User: The target is Immunity protein 10 from Paenibacillus: MKTLLHANFLYAQIDEEIDVLMIGFADDEFDTQEYILLQKTLNPNEEDMEAGFDKVHITYNGESQSLYGGIKKFVVTRNRIEIILNEEASEILNSQAVIEINYDQDKTDINEFQNYFIQLFSNEKDVYYFDF

The starting nanobody is: EVQLVESGGGLVQPGGSLTLSCAASGSSISTYTMAWYRQAPGKKRELVAGIFKSGSALRMDSVKGRFTISRDNAKNSVYLQMNSLRAEDTAVYYCAASFGFFQPPDYWGQGTLVTVSS

This is the structural model for those sequences.
Amino acid sequence: MKTLLHANFLYAQIDEEIDVLMIGFADDEFDTQEYILLQKTLNPNEEDMEAGFDKVHITYNGESQSLYGGIKKFVVTRNRIEIILNEEASEILNSQAVIEINYDQDKTDINEFQNYFIQLFSNEKDVYYFDF
Amino acid sequence: EVQLVESGGGLVQPGGSLTLSCAASGSSISTYTMAWYRQAPGKKRELVAGIFKSGSALRMDSVKGRFTISRDNAKNSVYLQMNSLRAEDTAVYYCAASFGFFQPPDYWGQGTLVTVSS
């Protein structure tokens, strides 16, 4: 029913040279076998917006499993994130419609990522939810 | 320890294509995450694309799907296919190896210059 990613490593940064926000979830920091990468161009130009490149880009386990858009809900709790996808996105990502990212709340303070999540979905009002 | 040597750079017109190669020696690349970085004049070195030990690849949003990284562990080599080149792609391109993608690279090549100009 759900696609599961046990994230032992979480990562976020803004690359100010290219104005890209990057947020990553990986099963292992050094021997990564499964991962999700979320990217967003923070200052898209008109061509990007017309092409849909202003949406959140999601990659799951390979660049062939990636797309712009397709995230219906992004729900963050103390010990997990649920990503709810539309049908097209789940097919492209080769995943279930719900992806659950689990992390150990004693090792990961997800509150440190809150400002990054807000920026990621800043133009998608009804997608991001914070449920503590 | 691994040594990395890039090749394939050169002058290309906008819209053109190049393939960069990175030949490794000293150790097998099978134990490393491999990546391509670039550094334009006066700018910081930036990640372009990476490929995990598993063979899963990713590319940075800045290249908008125009670049594809691949690895051939049997030939101990990594490649960057660059298509639809633009002037802003002008940079020295570096091959890099690390123990994890989200870690700073431990080994760097000397770089190969790509110039996109008419």

What is the site like?

Advisor: Target strands present hydrophobic side chains, including F9, Y11, M22, Y35 and L37, while loops contribute acidic E29, D31 and E63. Numbering is sequential along each chain, not by an antibody scheme. All structures and binding outcomes here are computed, not measured.

User: Is it correct to say that F52L/F102L outperforms the start?

Advisor: Correct; predicted binding is far better, making this the incumbent, or best design so far. The start has no reliable pose, whereas now L52 in CDR2 rests against target T32 and Y35, and L102 in CDR3 against target Y11 and M22. Leucine may fit more easily than a rigid ring, but this step cannot apportion the credit.

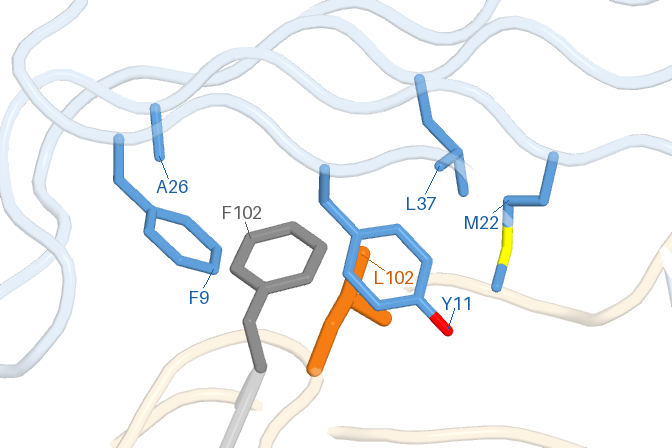
F102L, with the old side chain gray, the new one orange, and target F9, Y11, M22 and L37 blue. Here and below, any dashes link polar atoms that lie close in one sampled model; the description keeps to bonds found in a majority of the models.

User: Could F101M weaken the interaction?

Advisor: Yes, it is predicted to weaken it greatly. This CDR3 residue keeps its backbone hydrogen bond to target E29 and its packing with Y35, but loses target F9, A26 and T32. Contacts from binder E46, S56 and L58 also disappear. The slimmer methionine may cover this patch less well.

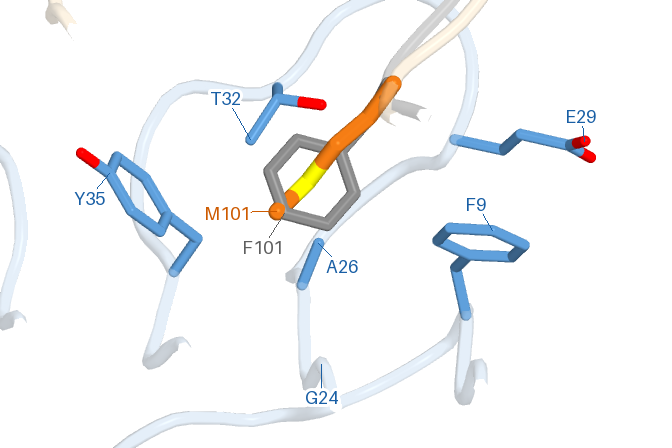
F101M beside target F9, A26, E29, T32 and Y35.

User: True or false: G100M would boost affinity.

Advisor: False; predicted affinity falls sharply. G100 in CDR3 only grazes target E29 and F30, and methionine leaves no dependable pose. The loop may need glycine's small size or backbone freedom.

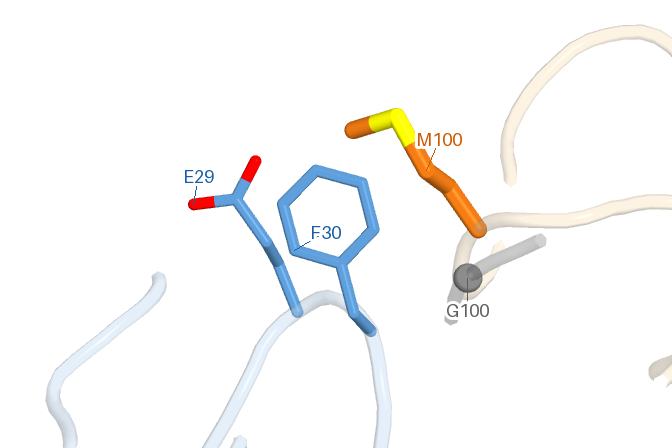
G100M beside target E29 and F30.

User: Does L102Y outperform the incumbent?

Advisor: No, it is predicted to underperform badly. Leucine's packing against target Y11 and M22 gives way to an uncertain pose, perhaps because tyrosine is too bulky or polar for that patch.

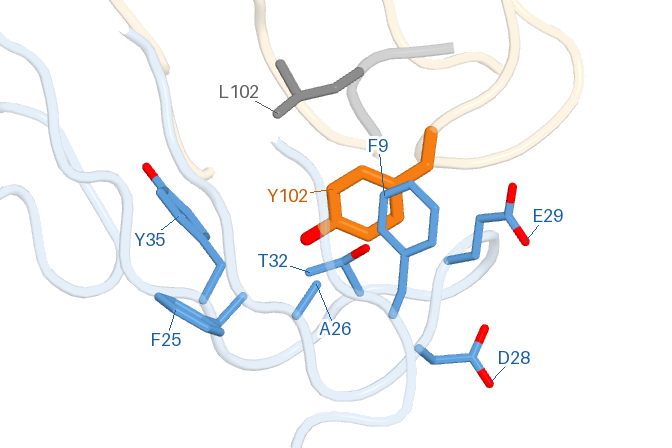
L102Y laid onto the earlier pose, near target F9, A26, E29 and Y35.

User: Could S54N/S56N/F101M weaken binding?

Advisor: Unlikely; it is expected to strengthen it and becomes the incumbent. In CDR2, position 54 still only brushes target T32, now also Q33. N56 keeps serine's hydrogen bond to the target N61 backbone and adds packing there, but drops the bond to Y35. M101 retains target E29, T32 and Y35 while losing F9 and A26. Binder A57 loses its backbone bond with target E63, and binder L58 leaves target L37. Since F101M alone fares poorly, the asparagines presumably compensate, though the contacts hardly explain the gain.

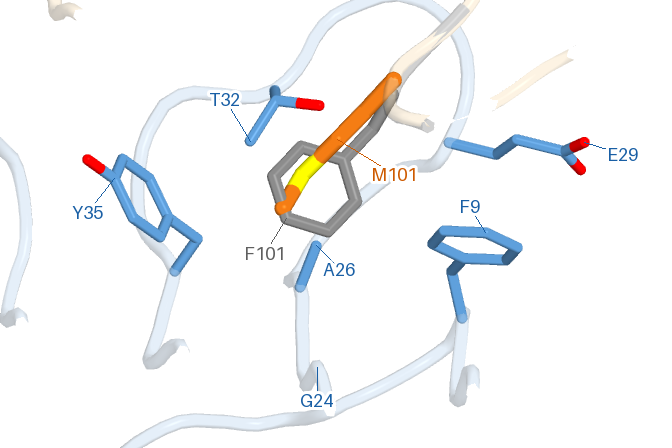
F101M among target F9, A26, E29, T32 and Y35.

User: True or false: R59N would raise affinity.

Advisor: False; modelled affinity drops steeply, and the pose becomes uncertain. R59 in CDR2 lies against target H57 and E63, hydrogen-bonds to Y68, and bonds through its backbone to Q39. Asparagine probably lacks the necessary reach and charge.

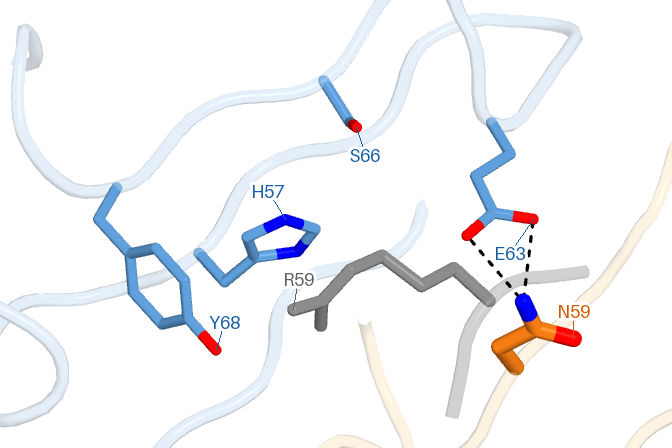
R59N beside target H57, E63 and Y68.

User: Is it correct that K53Q/A57E/R59T beats the incumbent?

Advisor: Incorrect; predicted binding is far worse, with no settled pose. These CDR2 changes remove K53's salt bridge to target D31 and R59's long side chain, and add an acid where A57 touches target E63. Charge mismatch is plausible, but no single change can be blamed.

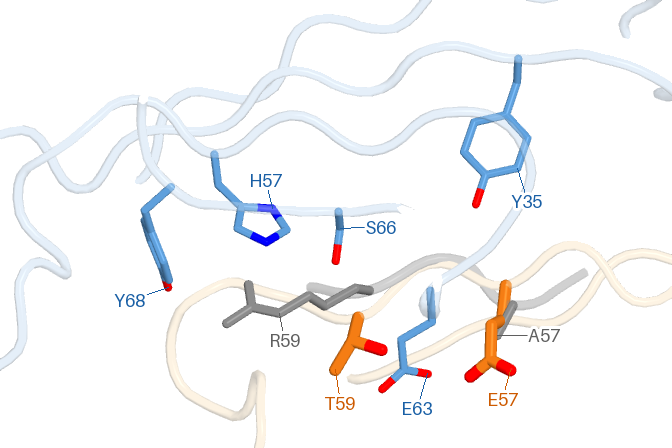
R59T and A57E laid onto the earlier pose, near target Y35, H57, E63 and Y68.

User: Could L58Y/G100S weaken the interaction?

Advisor: Yes, a large loss is predicted. Y58 in CDR2 touches target Y35 as leucine does, S100 presses more closely on target E29 and F30, and binder A57 regains its bond with target E63. However, binder K44 and M101 lose their backbone bonds to target E17 and E29, and binder L102 leaves target M22, suggesting that CDR3 shifts.

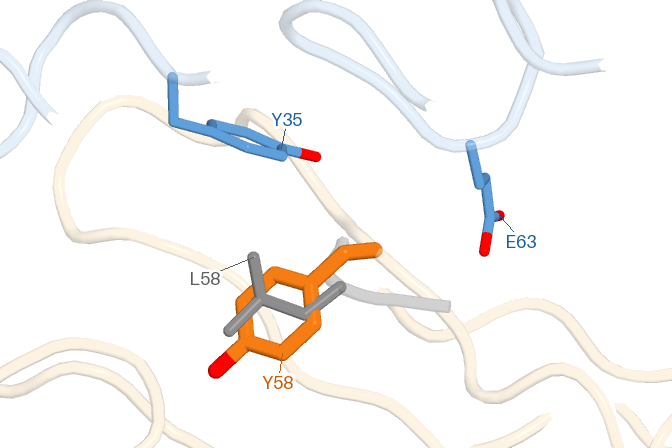
L58Y beside target Y35 and E63.

User: True or false: G100S alone would boost affinity.

Advisor: False; computed affinity goes far down, with no trustworthy pose. Even a small side chain is costly beside target E29 and F30, so glycine probably matters for loop shape despite its faint contact.

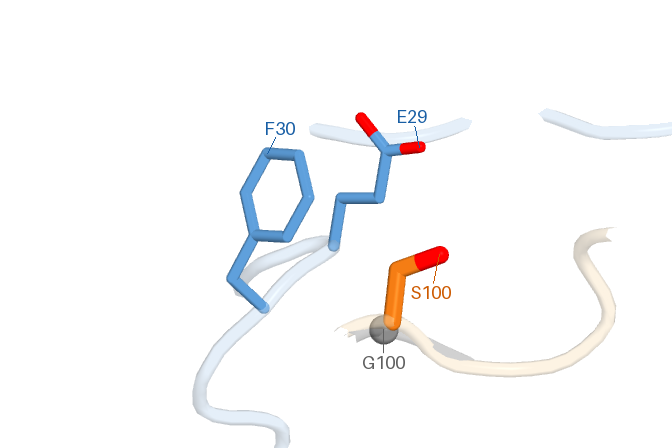
G100S beside target E29 and F30.

User: Does L52F outperform the incumbent?

Advisor: No, it is predicted to bind far worse. Restoring this ring alone unsettles the pose, which suggests that the space against target T32 and Y35 suits leucine's smaller, branched shape.

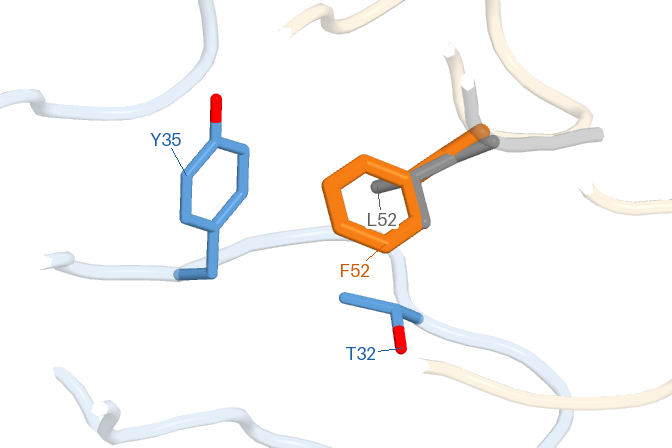
L52F beside target T32 and Y35.

User: Could N56Y/G100H/M101V weaken binding?

Advisor: Yes, severely in the predictions, which yield no reliable pose. The step replaces the asparagine bonded to target N61 and the methionine lying on target T32 and Y35. Losing G100 might suffice, given its other variants, but these effects cannot be separated.

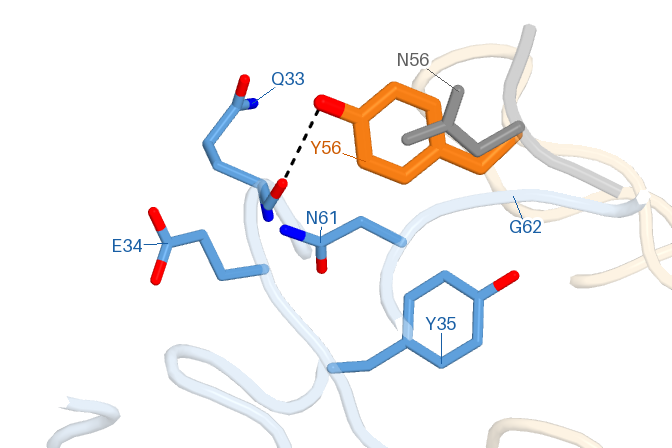
N56Y beside target Q33, Y35, N61 and G62.

User: True or false: L58F would boost affinity.

Advisor: True; predicted affinity rises, and this becomes the incumbent. Position 58 trades packing on target Y35 for L37. Binder A57 recovers its backbone bond with target E63, while binder D61 gains packing on target V20 and a bond to the T41 backbone. The larger hydrophobic side chain may seat this whole stretch better.

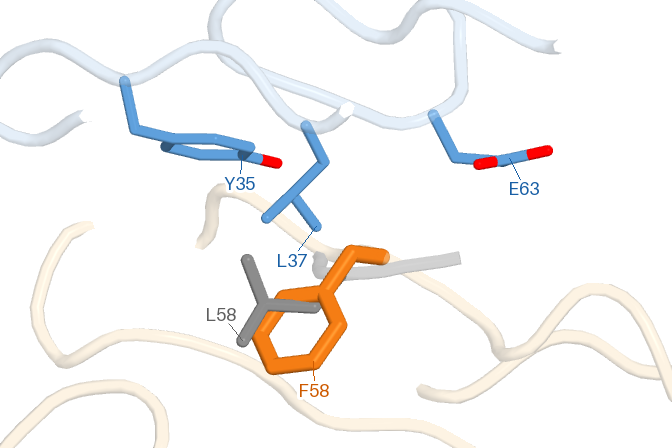
L58F beside target Y35, L37 and E63.

User: Is it correct to say that R59H outperforms this incumbent?

Advisor: Incorrect; it falls far short in predicted binding. Histidine keeps the backbone bond to target Q39 and hydrogen-bonds to E63, but lacks arginine's salt bridge there and its contacts with target H57 and Y68. Binder K44, K53 and D61 also lose polar contacts. A shorter, mostly neutral side chain seems unable to sustain the network.

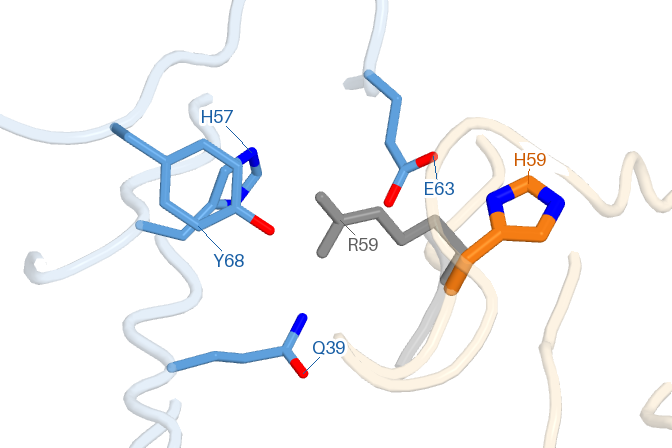
R59H beside target Q39, H57, E63 and Y68.

User: Could K53H/L102F weaken the interaction?

Advisor: Yes, it is expected to weaken it greatly. H53 offers a hydrogen bond to target D31 in place of lysine's salt bridge and its bond to the F30 backbone. F102 adds target F9 and G24 to leucine's contacts, yet binder M101 loses its bond with target E29, and binder R59 loses target H57 and Y68. Extra packing apparently cannot offset these losses, whichever change causes them.

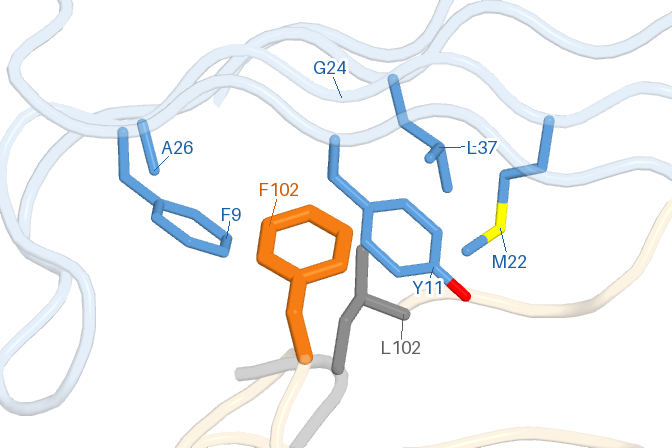
L102F among target F9, Y11, M22 and G24.

User: True or false: K53R/R59Y would raise affinity.

Advisor: False; predicted affinity plunges, leaving no clear pose. Position 53 stays positive, as should suit target D31, but tyrosine cannot replace R59's salt bridge to target E63. That makes R59Y the likelier cause, though it is not isolated.

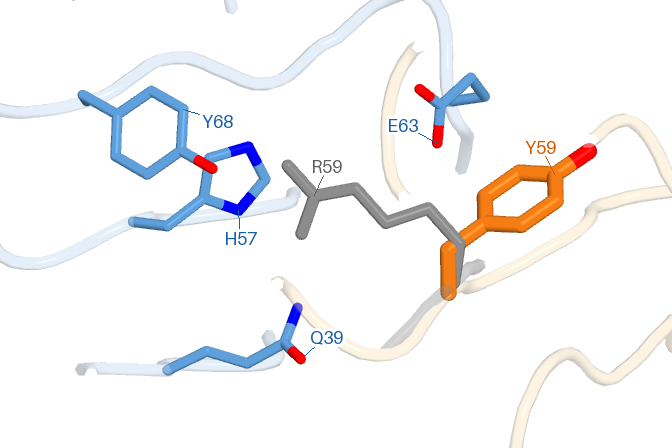
R59Y beside target Q39, H57, E63 and Y68.

User: Does M101R/Q103I beat the incumbent?

Advisor: No, modelled binding is far poorer and the pose uncertain. Arginine brings charge where methionine covers target T32, Y35 and L37. Nearby in CDR3, Q103 rests on target F30 and hydrogen-bonds to E29, a bond isoleucine's side chain cannot make. Either change could be responsible.

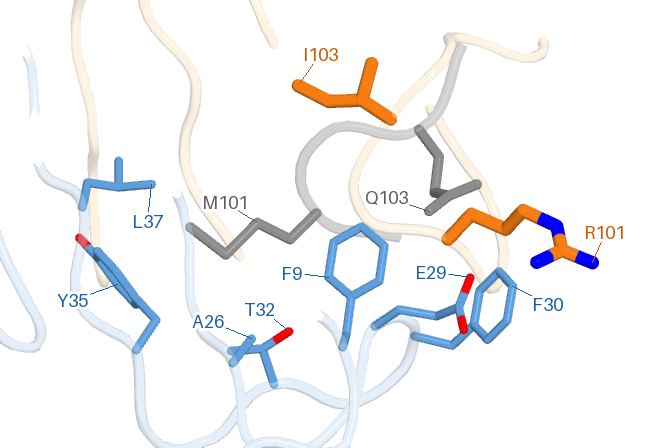
M101R and Q103I laid onto the earlier pose, near target E29, F30, Y35 and L37.

User: Could R59D weaken binding?

Advisor: Yes, the predicted loss is large. Aspartate keeps the backbone bond to target Q39 but puts negative charge beside E63, probably turning attraction into repulsion. Binder K53 loses its salt bridge and M101 some packing, despite new contacts from binder K43 and A57.

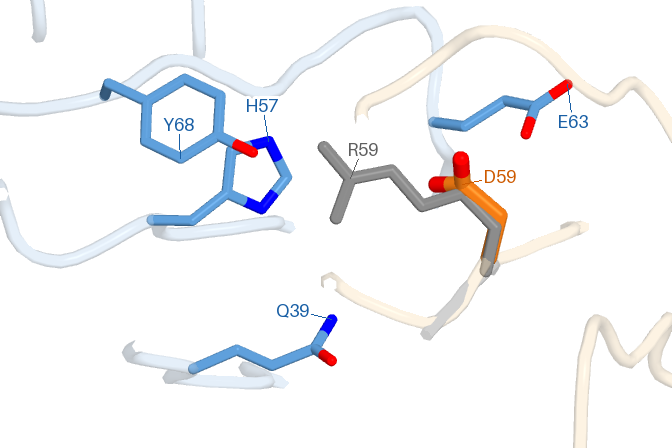
R59D beside target Q39, H57, E63 and Y68.

User: Which design ranks highest overall?

Advisor: The F52L/S54N/S56N/L58F/F101M/F102L variant, predicted to bind far better than the start: EVQLVESGGGLVQPGGSLTLSCAASGSSISTYTMAWYRQAPGKKRELVAGILKNGNAFRMDSVKGRFTISRDNAKNSVYLQMNSLRAEDTAVYYCAASFGMLQPPDYWGQGTLVTVSS

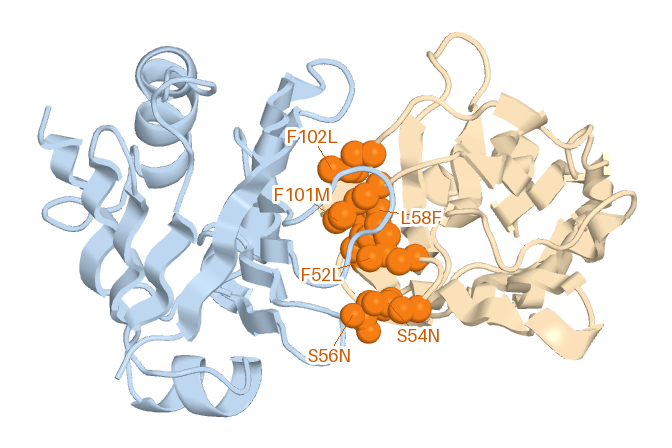
The final complex, with the target pale blue, the binder pale orange, and side chains differing from the start as orange spheres.

User: What does this target want from a binder?

Advisor: The predictions favor positive side chains facing its acidic loops: binder K53 at target D31, and especially binder R59 spanning target H57, E63 and Y68. They also favor well-fitted hydrophobic groups, with leucine at binder 52 and 102, phenylalanine at 58, and methionine at 101 when accompanied by N54 and N56. Glycine is preferred at 100.

Hydrogen bonds from binder N56, Q103 and the A57 and M101 backbones support the modelled interface, as do framework contacts, notably binder D61 with target Q39, T41 and Y68.

The predictions argue against replacing R59 or G100, placing acids near target E63, or putting aromatic rings at binder 52 or 102. They also disfavor added packing that comes at the cost of the surrounding polar network.